# Reading a nanobody interface on a Synechococcus glyoxalase-like domain, one change at a time

The target is a glyoxalase-like domain-containing protein from unclassified Synechococcus.

Target sequence: MDALDHLCLQVEDDPELQRHFYLANTPEQIVGLSLDLGILIEAEDFRALLRSGSTERWYVRGGDQTNPITHLKRVFRV

Starting nanobody, numbered sequentially along the chain: QVQLQESGGGLVQAGGSLRLSCAASGTTVSTNTMGWYRQAPGKEREFVATIFSNGIILYADSVKGRFTISRDNAKNTVYLQMNSLKPEDTAVYYCAVLRLGSLSPGYWGQGTQVTVSS

Predicted complex (target, then binder):
């Protein structure tokens, strides 16, 4: 399971993390947030994972917020 | 044991400024995720700002551009500079240490009242 999967799983399960996650609008903010979750990854490695990933697996139930992969692709310009 | 002491609240006119301080003991602000939250009467506590351990910062949309979170590692203190204050900023402001691994608040200060009059 890669760093992207770990981040998305935590976002699905934790409303406060969802808030921080969807407020993060720069790659640096996502990397900073991820570090304090224990997910050590640099922005270019995130971009590589996003280019190969599928958006269909990940949903945030009960919110108006987008799929976390869709949000990450927007932030990282992938 | 972790203790957080907020100070700097008060009564201020709309458009004014205040600087809140959060002195920490029993933890190190530079190696933790630190946050500011606020609670207006009759409302749930809401997120204001976070500073991550590496110094990267997030703000709630309602305060972005007006509020600045910072820290002084030598004083083990986190600050919230609040400019262009509005009556809707009236609340008790809380400093928090966020739990690593979830970014949920784990320890809270007692809060400091900010009242913005029109």
């Amino acid at each position: 399971m890669d760093a992207l999967d770990h981040l998305c799983l935590q976002v699905e399960d934790d409303p406060e993390l969802q808030r921080h996650f969807y407020l993060a609008n720069t790659p640096e903010q996502i990397v900073g947030l991820s570090l304090d979750l224990g997910i050590l990854i640099e922005a270019e490695d995130f971009r590589a994972l996003l280019r190969s990933g599928s958006t269909e697996r990940w949903y945030v139930r009960g919110g108006d917020q987008t799929n976390p992969i869709t949000h990450l692709k927007r932030v990282f310009r992938v | 044991q972790v203790q957080l002491q907020e100070s700097g609240g008060g009564l201020v006119q709309a458009g004014g400024s205040l600087r809140l301080s959060c002195a920490a003991s029993g933890t190190t602000v530079s190696t933790n995720t630190m946050g500011w939250y606020r609670q207006a009467p009759g409302k749930e506590r809401e997120f204001v700002a976070t500073i991550f351990s590496n110094g990267i910062i997030l703000y709630a949309d309602s305060v972005k551009g007006r509020f600045t979170i910072s820290r002084d590692n030598a004083k083990n203190t986190v600050y919230l500079q609040m400019n262009s204050l509005k009556p809707e900023d009236t609340a008790v402001y809380y400093c928090a240490v966020l739990r690593l691994g979830s970014l949920s608040p784990g320890y809270w200060g007692q809060g400091t009242q900010v009242t913005v009059s029109s």

All structures and binding outcomes described here are computed predictions; none has been measured in a laboratory.

## 1. Gly101 to Ile

Gly101 sits in CDR3, where its backbone hydrogen-bonds to the backbone of target Asp36. What does a branched, greasy side chain do here?

Predicted binding is weaker, so the starting design remains the current lead. The Asp36 hydrogen bond disappears, and Ile101 only grazes Gln10, Asp14, Leu17 and Leu37 of the target. Nearby, Ser102 gains a backbone hydrogen bond to Leu17, while Leu103 exchanges Leu37 for His20. The added bulk probably earns too little contact to repay the rearrangement.

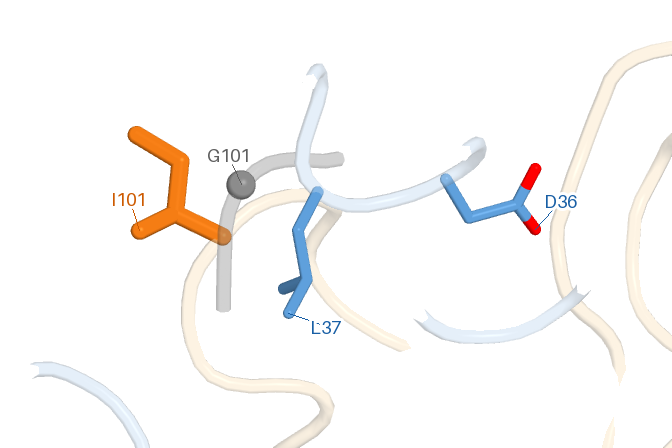
Close-up of Gly101 to Ile, with the old side chain in gray, the new one in orange and target residues Asp36 and Leu37 in blue. Throughout, dashed lines are the polar contacts of just the one model drawn; the description keeps to bonds found in a majority of the models.

## 2. Ile56 to Lys

In CDR2, Ile56 rests against Glu28 and Gln29 on a target helix. Could a long, positively charged side chain do better beside that glutamate?

Predicted binding is far weaker, and the current lead stands. The model finds no reliable placement for this mutant, so there are no new contacts to read. Opposite charge alone evidently does not rescue the position in the model; losing a compact hydrophobic side chain is the likelier problem.

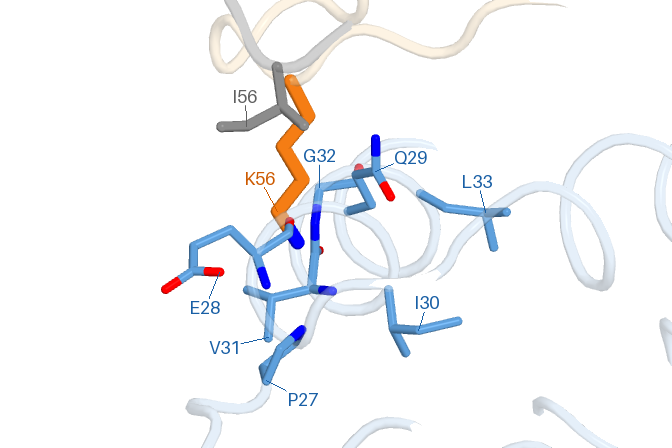
Close-up of Ile56 to Lys, laid onto the earlier design's pose, with target residues including Glu28 and Gln29.

## 3. Ser53 to Trp

Ser53, also in CDR2, hydrogen-bonds to target Asp36 through both its backbone and its side chain. What if a large aromatic ring takes its place?

Predicted binding is far weaker, and the mutant is set aside. Its docked arrangement is too uncertain to interpret. Trp is much bulkier than Ser and lacks its hydroxyl, which probably makes it a poor substitute at a spot built around polar contact with Asp36.

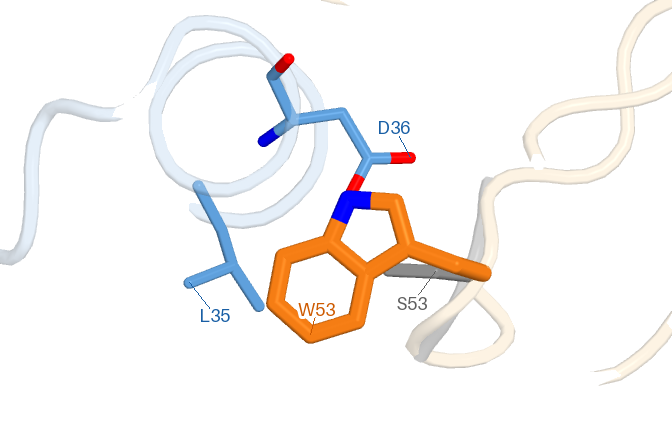
Close-up of Ser53 to Trp, laid onto the earlier design's pose, with target residues Leu35 and Asp36.

## 4. Ile56 to His and Gly101 to Asp

This mutant pairs two changes: His replaces the Ile beside Glu28 and Gln29, and Asp replaces the Gly whose backbone meets Asp36. How does the pair fare?

Predicted binding is far weaker, and the current lead is unchanged. Again the model gives no dependable interface. Placing Asp101 near the target's Asp36 brings two negative charges together, a plausible source of repulsion, but His56 arrives at the same time and the blame cannot be divided.

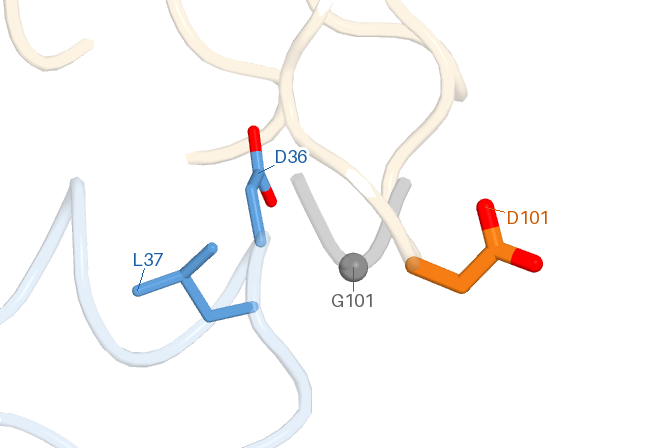
Close-up of Gly101 to Asp, laid onto the earlier design's pose, with target residues Asp36 and Leu37.

## 5. Leu98 to Phe

Leu98 lies in CDR3 and only just reaches target His20. Would an aromatic ring make more of that neighbor?

Predicted binding is stronger, and this mutant becomes the current lead. Phe98 now makes firm contact with His20, where Leu98 had little. The gain comes even though Gly101 loses its backbone hydrogen bond to Asp36. The larger aromatic surface against His20 is the likely benefit.

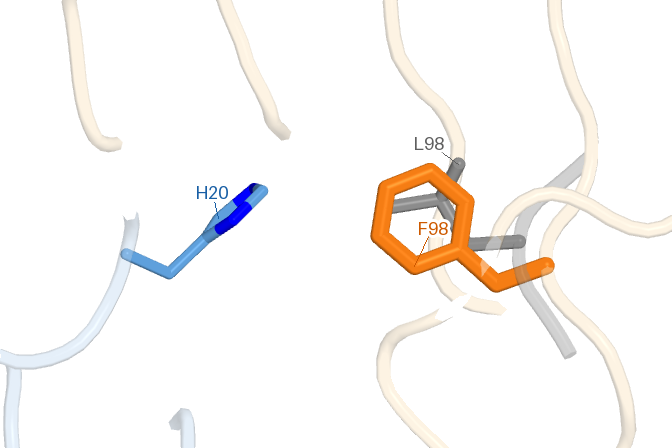
Close-up of Leu98 to Phe, with target residue His20.

## 6. Thr33 to Ser and Phe52 to Tyr

Thr33 in CDR1 hydrogen-bonds to Asp36, and Phe52 in CDR2 lies against Gly32, Leu33 and Asp36. Both changes are modest: Ser keeps a hydroxyl, and Tyr adds one to the ring. Does the interface accept them together?

Predicted binding is far weaker, so Phe98 with the original Thr33 and Phe52 stays in the lead. Ser33 keeps the Asp36 hydrogen bond. Tyr52 gains one to His20 but leaves Asp36, and Thr50 loses its own hydrogen bond to His20. The new hydroxyl may simply displace an existing partner, though the contacts do not fully account for so large a drop.

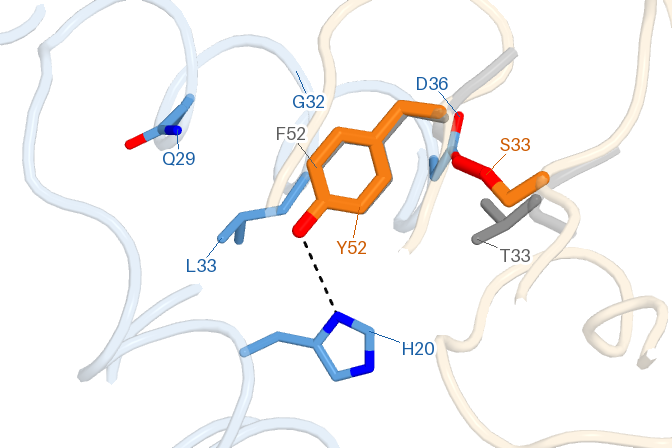
Close-up of Phe52 to Tyr and Thr33 to Ser, with target residues His20, Gln29, Gly32, Leu33 and Asp36.

## 7. Thr33 to Gly and Phe52 to Gly

What remains if the same two positions are stripped to Gly?

Predicted binding is far weaker, and the current lead holds. The model no longer places the nanobody with any assurance. The pair removes both the hydroxyl facing Asp36 and the hydrophobic ring against Gly32 and Leu33, and Gly can replace neither. Which loss matters more cannot be told from this mutant.

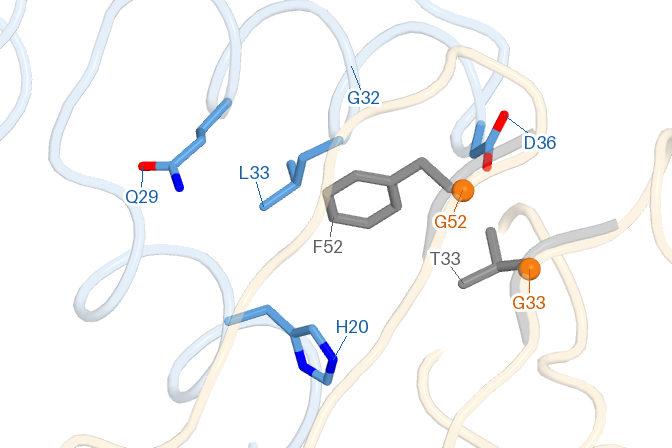
Close-up of Phe52 to Gly and Thr33 to Gly, laid onto the earlier design's pose, with target residues His20, Gln29, Gly32, Leu33 and Asp36.

## 8. Leu103 to Met

Leu103 in CDR3 touches Leu17, Leu33 and Leu37, a greasy patch on the target. Does a longer, unbranched hydrophobic side chain suit it?

Predicted binding is stronger, and the current lead now carries Met103 alongside Phe98. Met103 keeps Leu17 and Leu33, adds His20 and Asp36, and gives up Leu37; Phe52 loses its contact with Asp36. Met's length and flexibility probably let it cover more of this mixed surface.

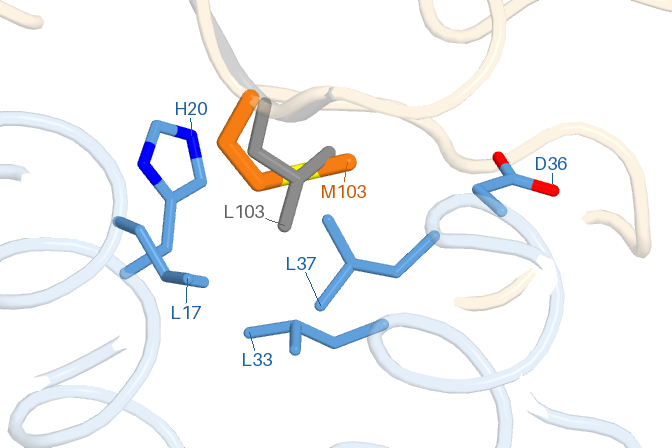
Close-up of Leu103 to Met, with target residues Leu17, His20, Leu33, Asp36 and Leu37.

## 9. Phe52 to Thr and Met103 to Leu

Here residue 103 returns to Leu while Phe52, now against His20, Gly32 and Leu33, becomes the much smaller Thr. Can the interface afford both?

Predicted binding is far weaker, and the current lead keeps Phe52 and Met103. No trustworthy pose emerges. Leu103 served in the earlier lead when Phe52 was present, so the loss of hydrophobic surface at 52 is the likelier culprit, although the pair does not prove it.

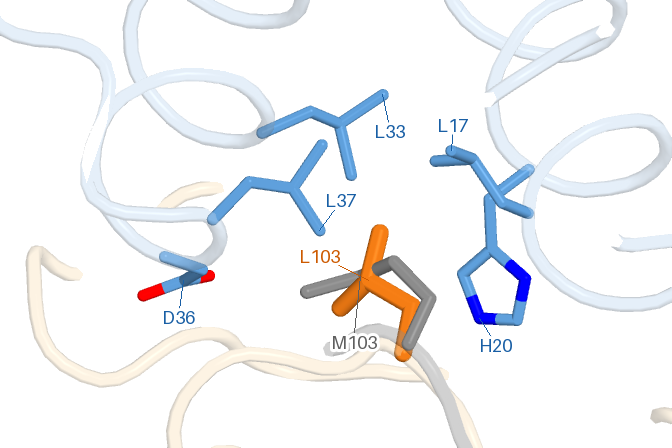
Close-up of Met103 to Leu, with target residues Leu17, His20, Leu33, Asp36 and Leu37.

## 10. Phe52 to Leu and Leu58 to Ile

Two CDR2 residues change, both staying hydrophobic: the ring at 52 becomes Leu, and Leu58, which touches His20, Ala24 and Gln29, becomes Ile. Does reshaping the greasy surface help?

Predicted binding is stronger, and both changes join the current lead. Leu52 keeps Gly32 and Leu33 and trades His20 for Asp36. Ile58 keeps His20 and Gln29, leaves Ala24, and reaches Leu23 and Leu33. The new shapes may fit together better, but neither change can be credited alone.

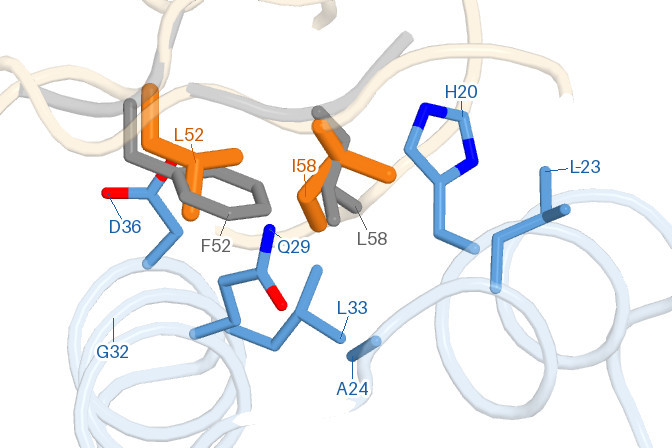
Close-up of Leu58 to Ile and Phe52 to Leu, with target residues His20, Leu23, Ala24, Gln29, Gly32, Leu33 and Asp36.

## 11. Thr50 to Ile

Thr50 in CDR2 both touches His20 and hydrogen-bonds to it. Is the contact enough without the hydrogen bond?

Predicted binding is far weaker, and Thr50 stays in the current lead. Ile50 still touches His20 but cannot hydrogen-bond through its side chain. Ile58 and Phe98 also lose their contacts with His20. The missing polar partner is probably central to the loss.

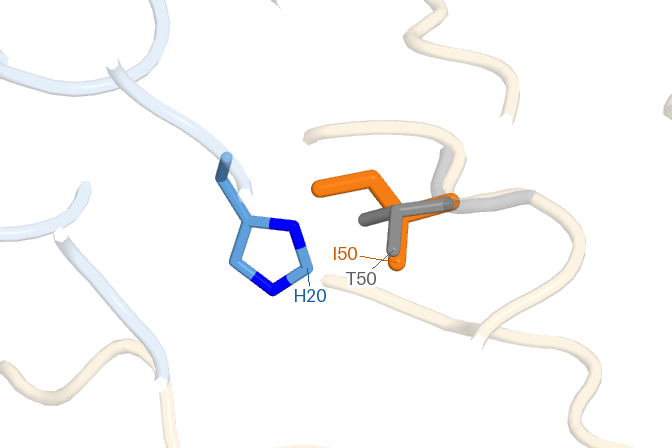
Close-up of Thr50 to Ile, with target residue His20.

## 12. Leu52 to Gln

Leu52 now lies against Gly32, Leu33 and Asp36. Would a polar side chain of similar reach gain by bonding to Asp36?

Predicted binding is far weaker, so Leu52 is retained. Gln52 does form a hydrogen bond to Asp36, but it gives up Leu33, and Ser53 loses both of its hydrogen bonds to Asp36. One new polar contact probably cannot repay the lost hydrophobic contact and the two lost bonds.

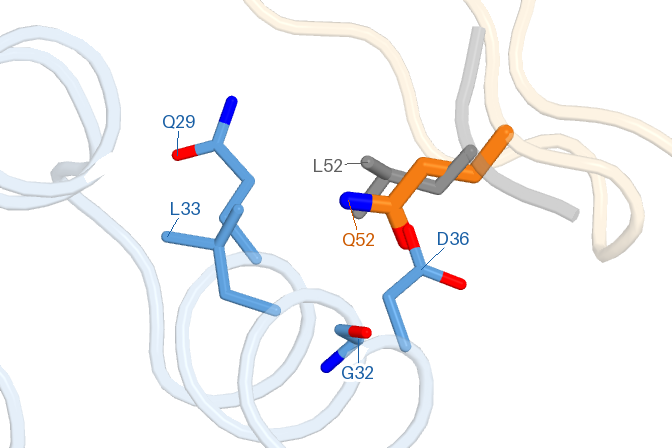
Close-up of Leu52 to Gln, with target residues Gln29, Gly32, Leu33 and Asp36.

## 13. Thr33 to Asp

Thr33 still hydrogen-bonds to Asp36. What if its neutral hydroxyl becomes a carboxylate?

Predicted binding is far weaker, and the current lead keeps Thr33. The model cannot settle how this mutant would sit. Asp33 would face the target's Asp36, so repulsion between like charges is the natural inference.

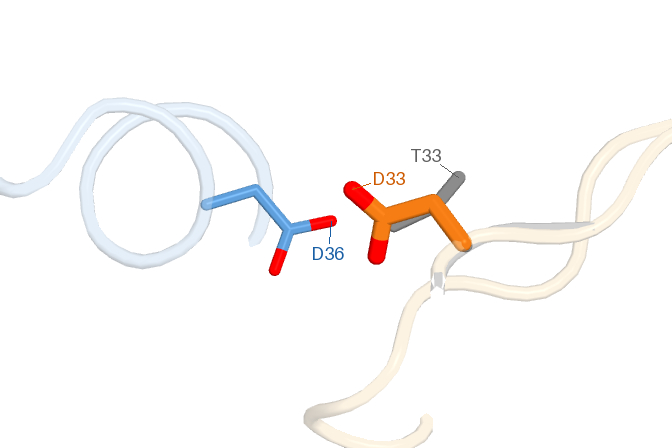
Close-up of Thr33 to Asp, laid onto the earlier design's pose, with target residue Asp36.

## 14. Tyr59 to Glu

Tyr59, at the CDR2 edge of the interface, has only a marginal contact with target Leu23. Does swapping an aromatic ring for a negative charge matter?

Predicted binding is essentially unchanged, and the current lead keeps Tyr59. Glu59 has the same marginal contact with Leu23. A side chain this peripheral probably contributes little either way.

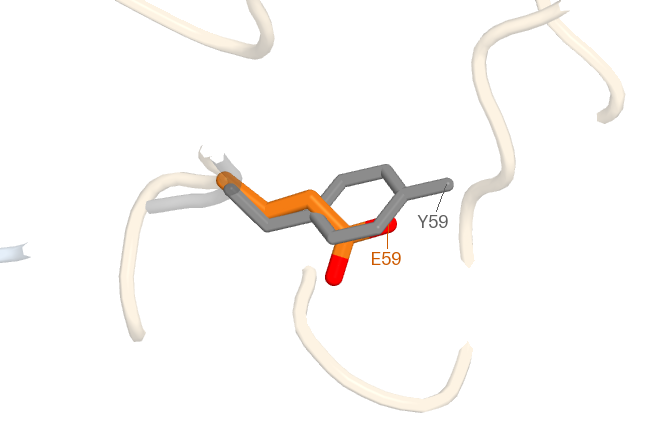
Close-up of Tyr59 to Glu, where no target residue is close enough to be drawn.

## 15. Gly101 to Pro

In the current lead, Gly101 comes only loosely near Asp36 and Leu37. Can the rigid ring of Pro sit there?

Predicted binding is about the same, and Gly101 is kept. Pro101 makes contact with Leu37, Leu100 touches Asp36, and the backbone of Met103 gains a hydrogen bond to Asp14. These additions bring no predicted advantage, and the contacts do not show why.

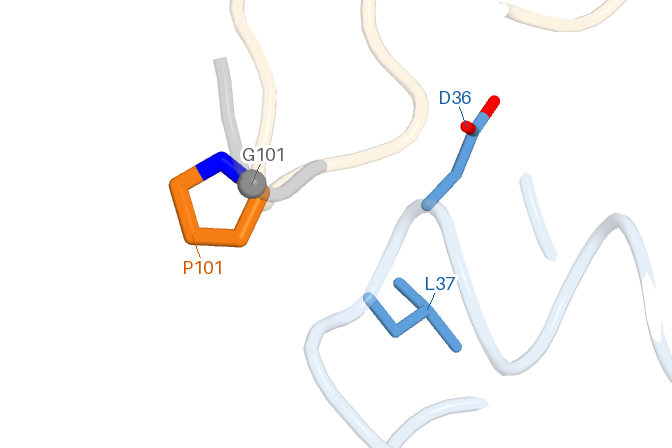
Close-up of Gly101 to Pro, with target residues Asp36 and Leu37.

## 16. Ile56 to Asn

Ile56 still lies against Glu28 and Gln29. Could a small polar side chain find a hydrogen bond there instead?

Predicted binding is far weaker, and Ile56 remains. Asn56 does find one, to the backbone of Glu28, and it keeps contact with that residue but loses Gln29. The hydrogen bond probably fails to compensate for lost hydrophobic surface.

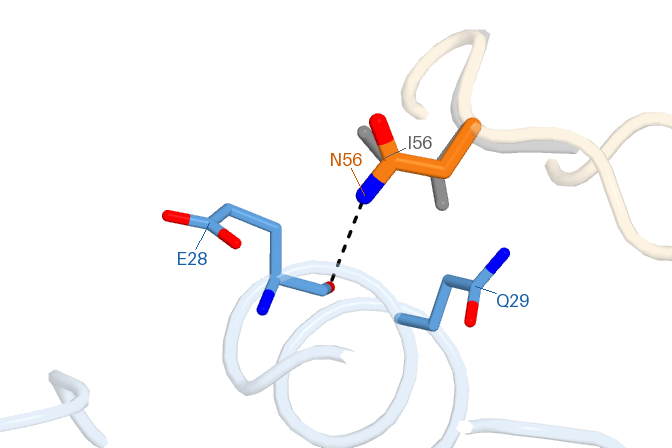
Close-up of Ile56 to Asn, with target residues Glu28 and Gln29.

## 17. Leu52 to Phe and Ser53 to Lys

This mutant restores Phe at 52 and puts a positive charge at 53, facing Asp36. Does the charge pairing pay?

Predicted binding is far weaker, and the current lead is unchanged. Phe52 regains His20 but leaves Asp36. Lys53 touches Asp36, yet both Ser53 hydrogen bonds are gone, and Ile58 and Met103 lose Leu33. Losing the serine hydroxyl probably hurts, but the simultaneous change at 52 blurs the verdict.

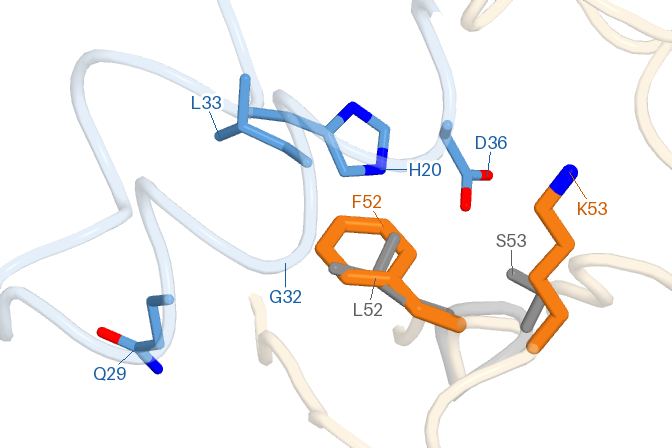
Close-up of Leu52 to Phe and Ser53 to Lys, with target residues His20, Gln29, Gly32, Leu33 and Asp36.

## 18. Ser53 to Thr

Thr keeps the hydroxyl of Ser53 and adds a methyl group. Is that extra carbon useful?

Predicted binding is about the same, and Ser53 stays. Thr53 preserves both hydrogen bonds to Asp36, from backbone and side chain. Keeping the hydroxyl is probably what makes this change harmless.

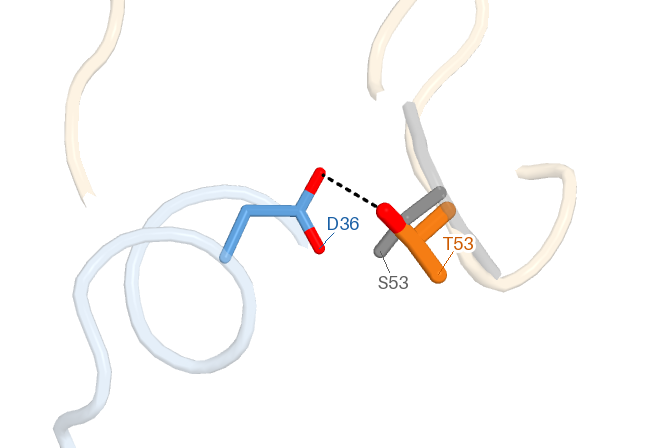
Close-up of Ser53 to Thr, with target residue Asp36.

## The final design

The best design is the lead established with Leu52 and Ile58, which also carries Phe98 and Met103. Its predicted binding is far stronger than that of the starting nanobody.

Final nanobody sequence: QVQLQESGGGLVQAGGSLRLSCAASGTTVSTNTMGWYRQAPGKEREFVATILSNGIIIYADSVKGRFTISRDNAKNTVYLQMNSLKPEDTAVYYCAVFRLGSMSPGYWGQGTQVTVSS

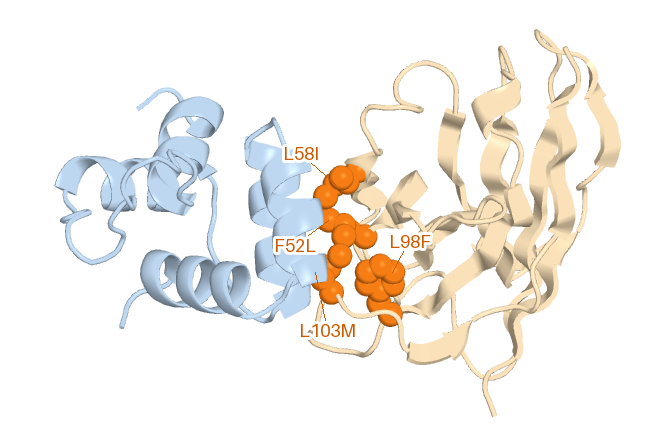
The whole final complex, with the target in pale blue, the nanobody in pale orange and the side chains that differ from the start as orange spheres.

## What this target wants from a binder

The predictions favor a hydrophobic surface framed by a few well-placed polar groups. Binder position 52 favors a hydrophobic side chain against target Gly32 and Leu33: Gln52 fails alone, while Tyr, Thr and Gly fail only in pairs. Leu52 and Ile58 succeed together, so their shares remain unknown. Position 56 favors Ile beside Glu28 and Gln29; Lys and Asn each fail there, and His fails in a pair. In CDR3, Phe98 against His20 and Met103 across Leu17, His20 and Leu33 each improve the prediction on their own.

The polar positions are equally demanding. Thr50 should keep its hydrogen bond to His20. Positions 33 and 53 favor a small hydroxyl side chain near Asp36. At 53, Ser and Thr are equivalent and Trp fails; at 33, Thr is the safe choice, since Ser has been tried only alongside Tyr52.

Avoid negative charge facing Asp36, most clearly at 33, and do not assume that a new hydrogen bond or opposite charge will repay lost fit. Position 101 tolerates Pro in the later lead, but Ile weakens the starting design. Position 59 appears permissive. Framework residues Tyr37, which meets Glu16, and Phe47, which meets Arg19, His20 and Leu23, also support the modelled interface, but neither has been varied, so their importance remains untested.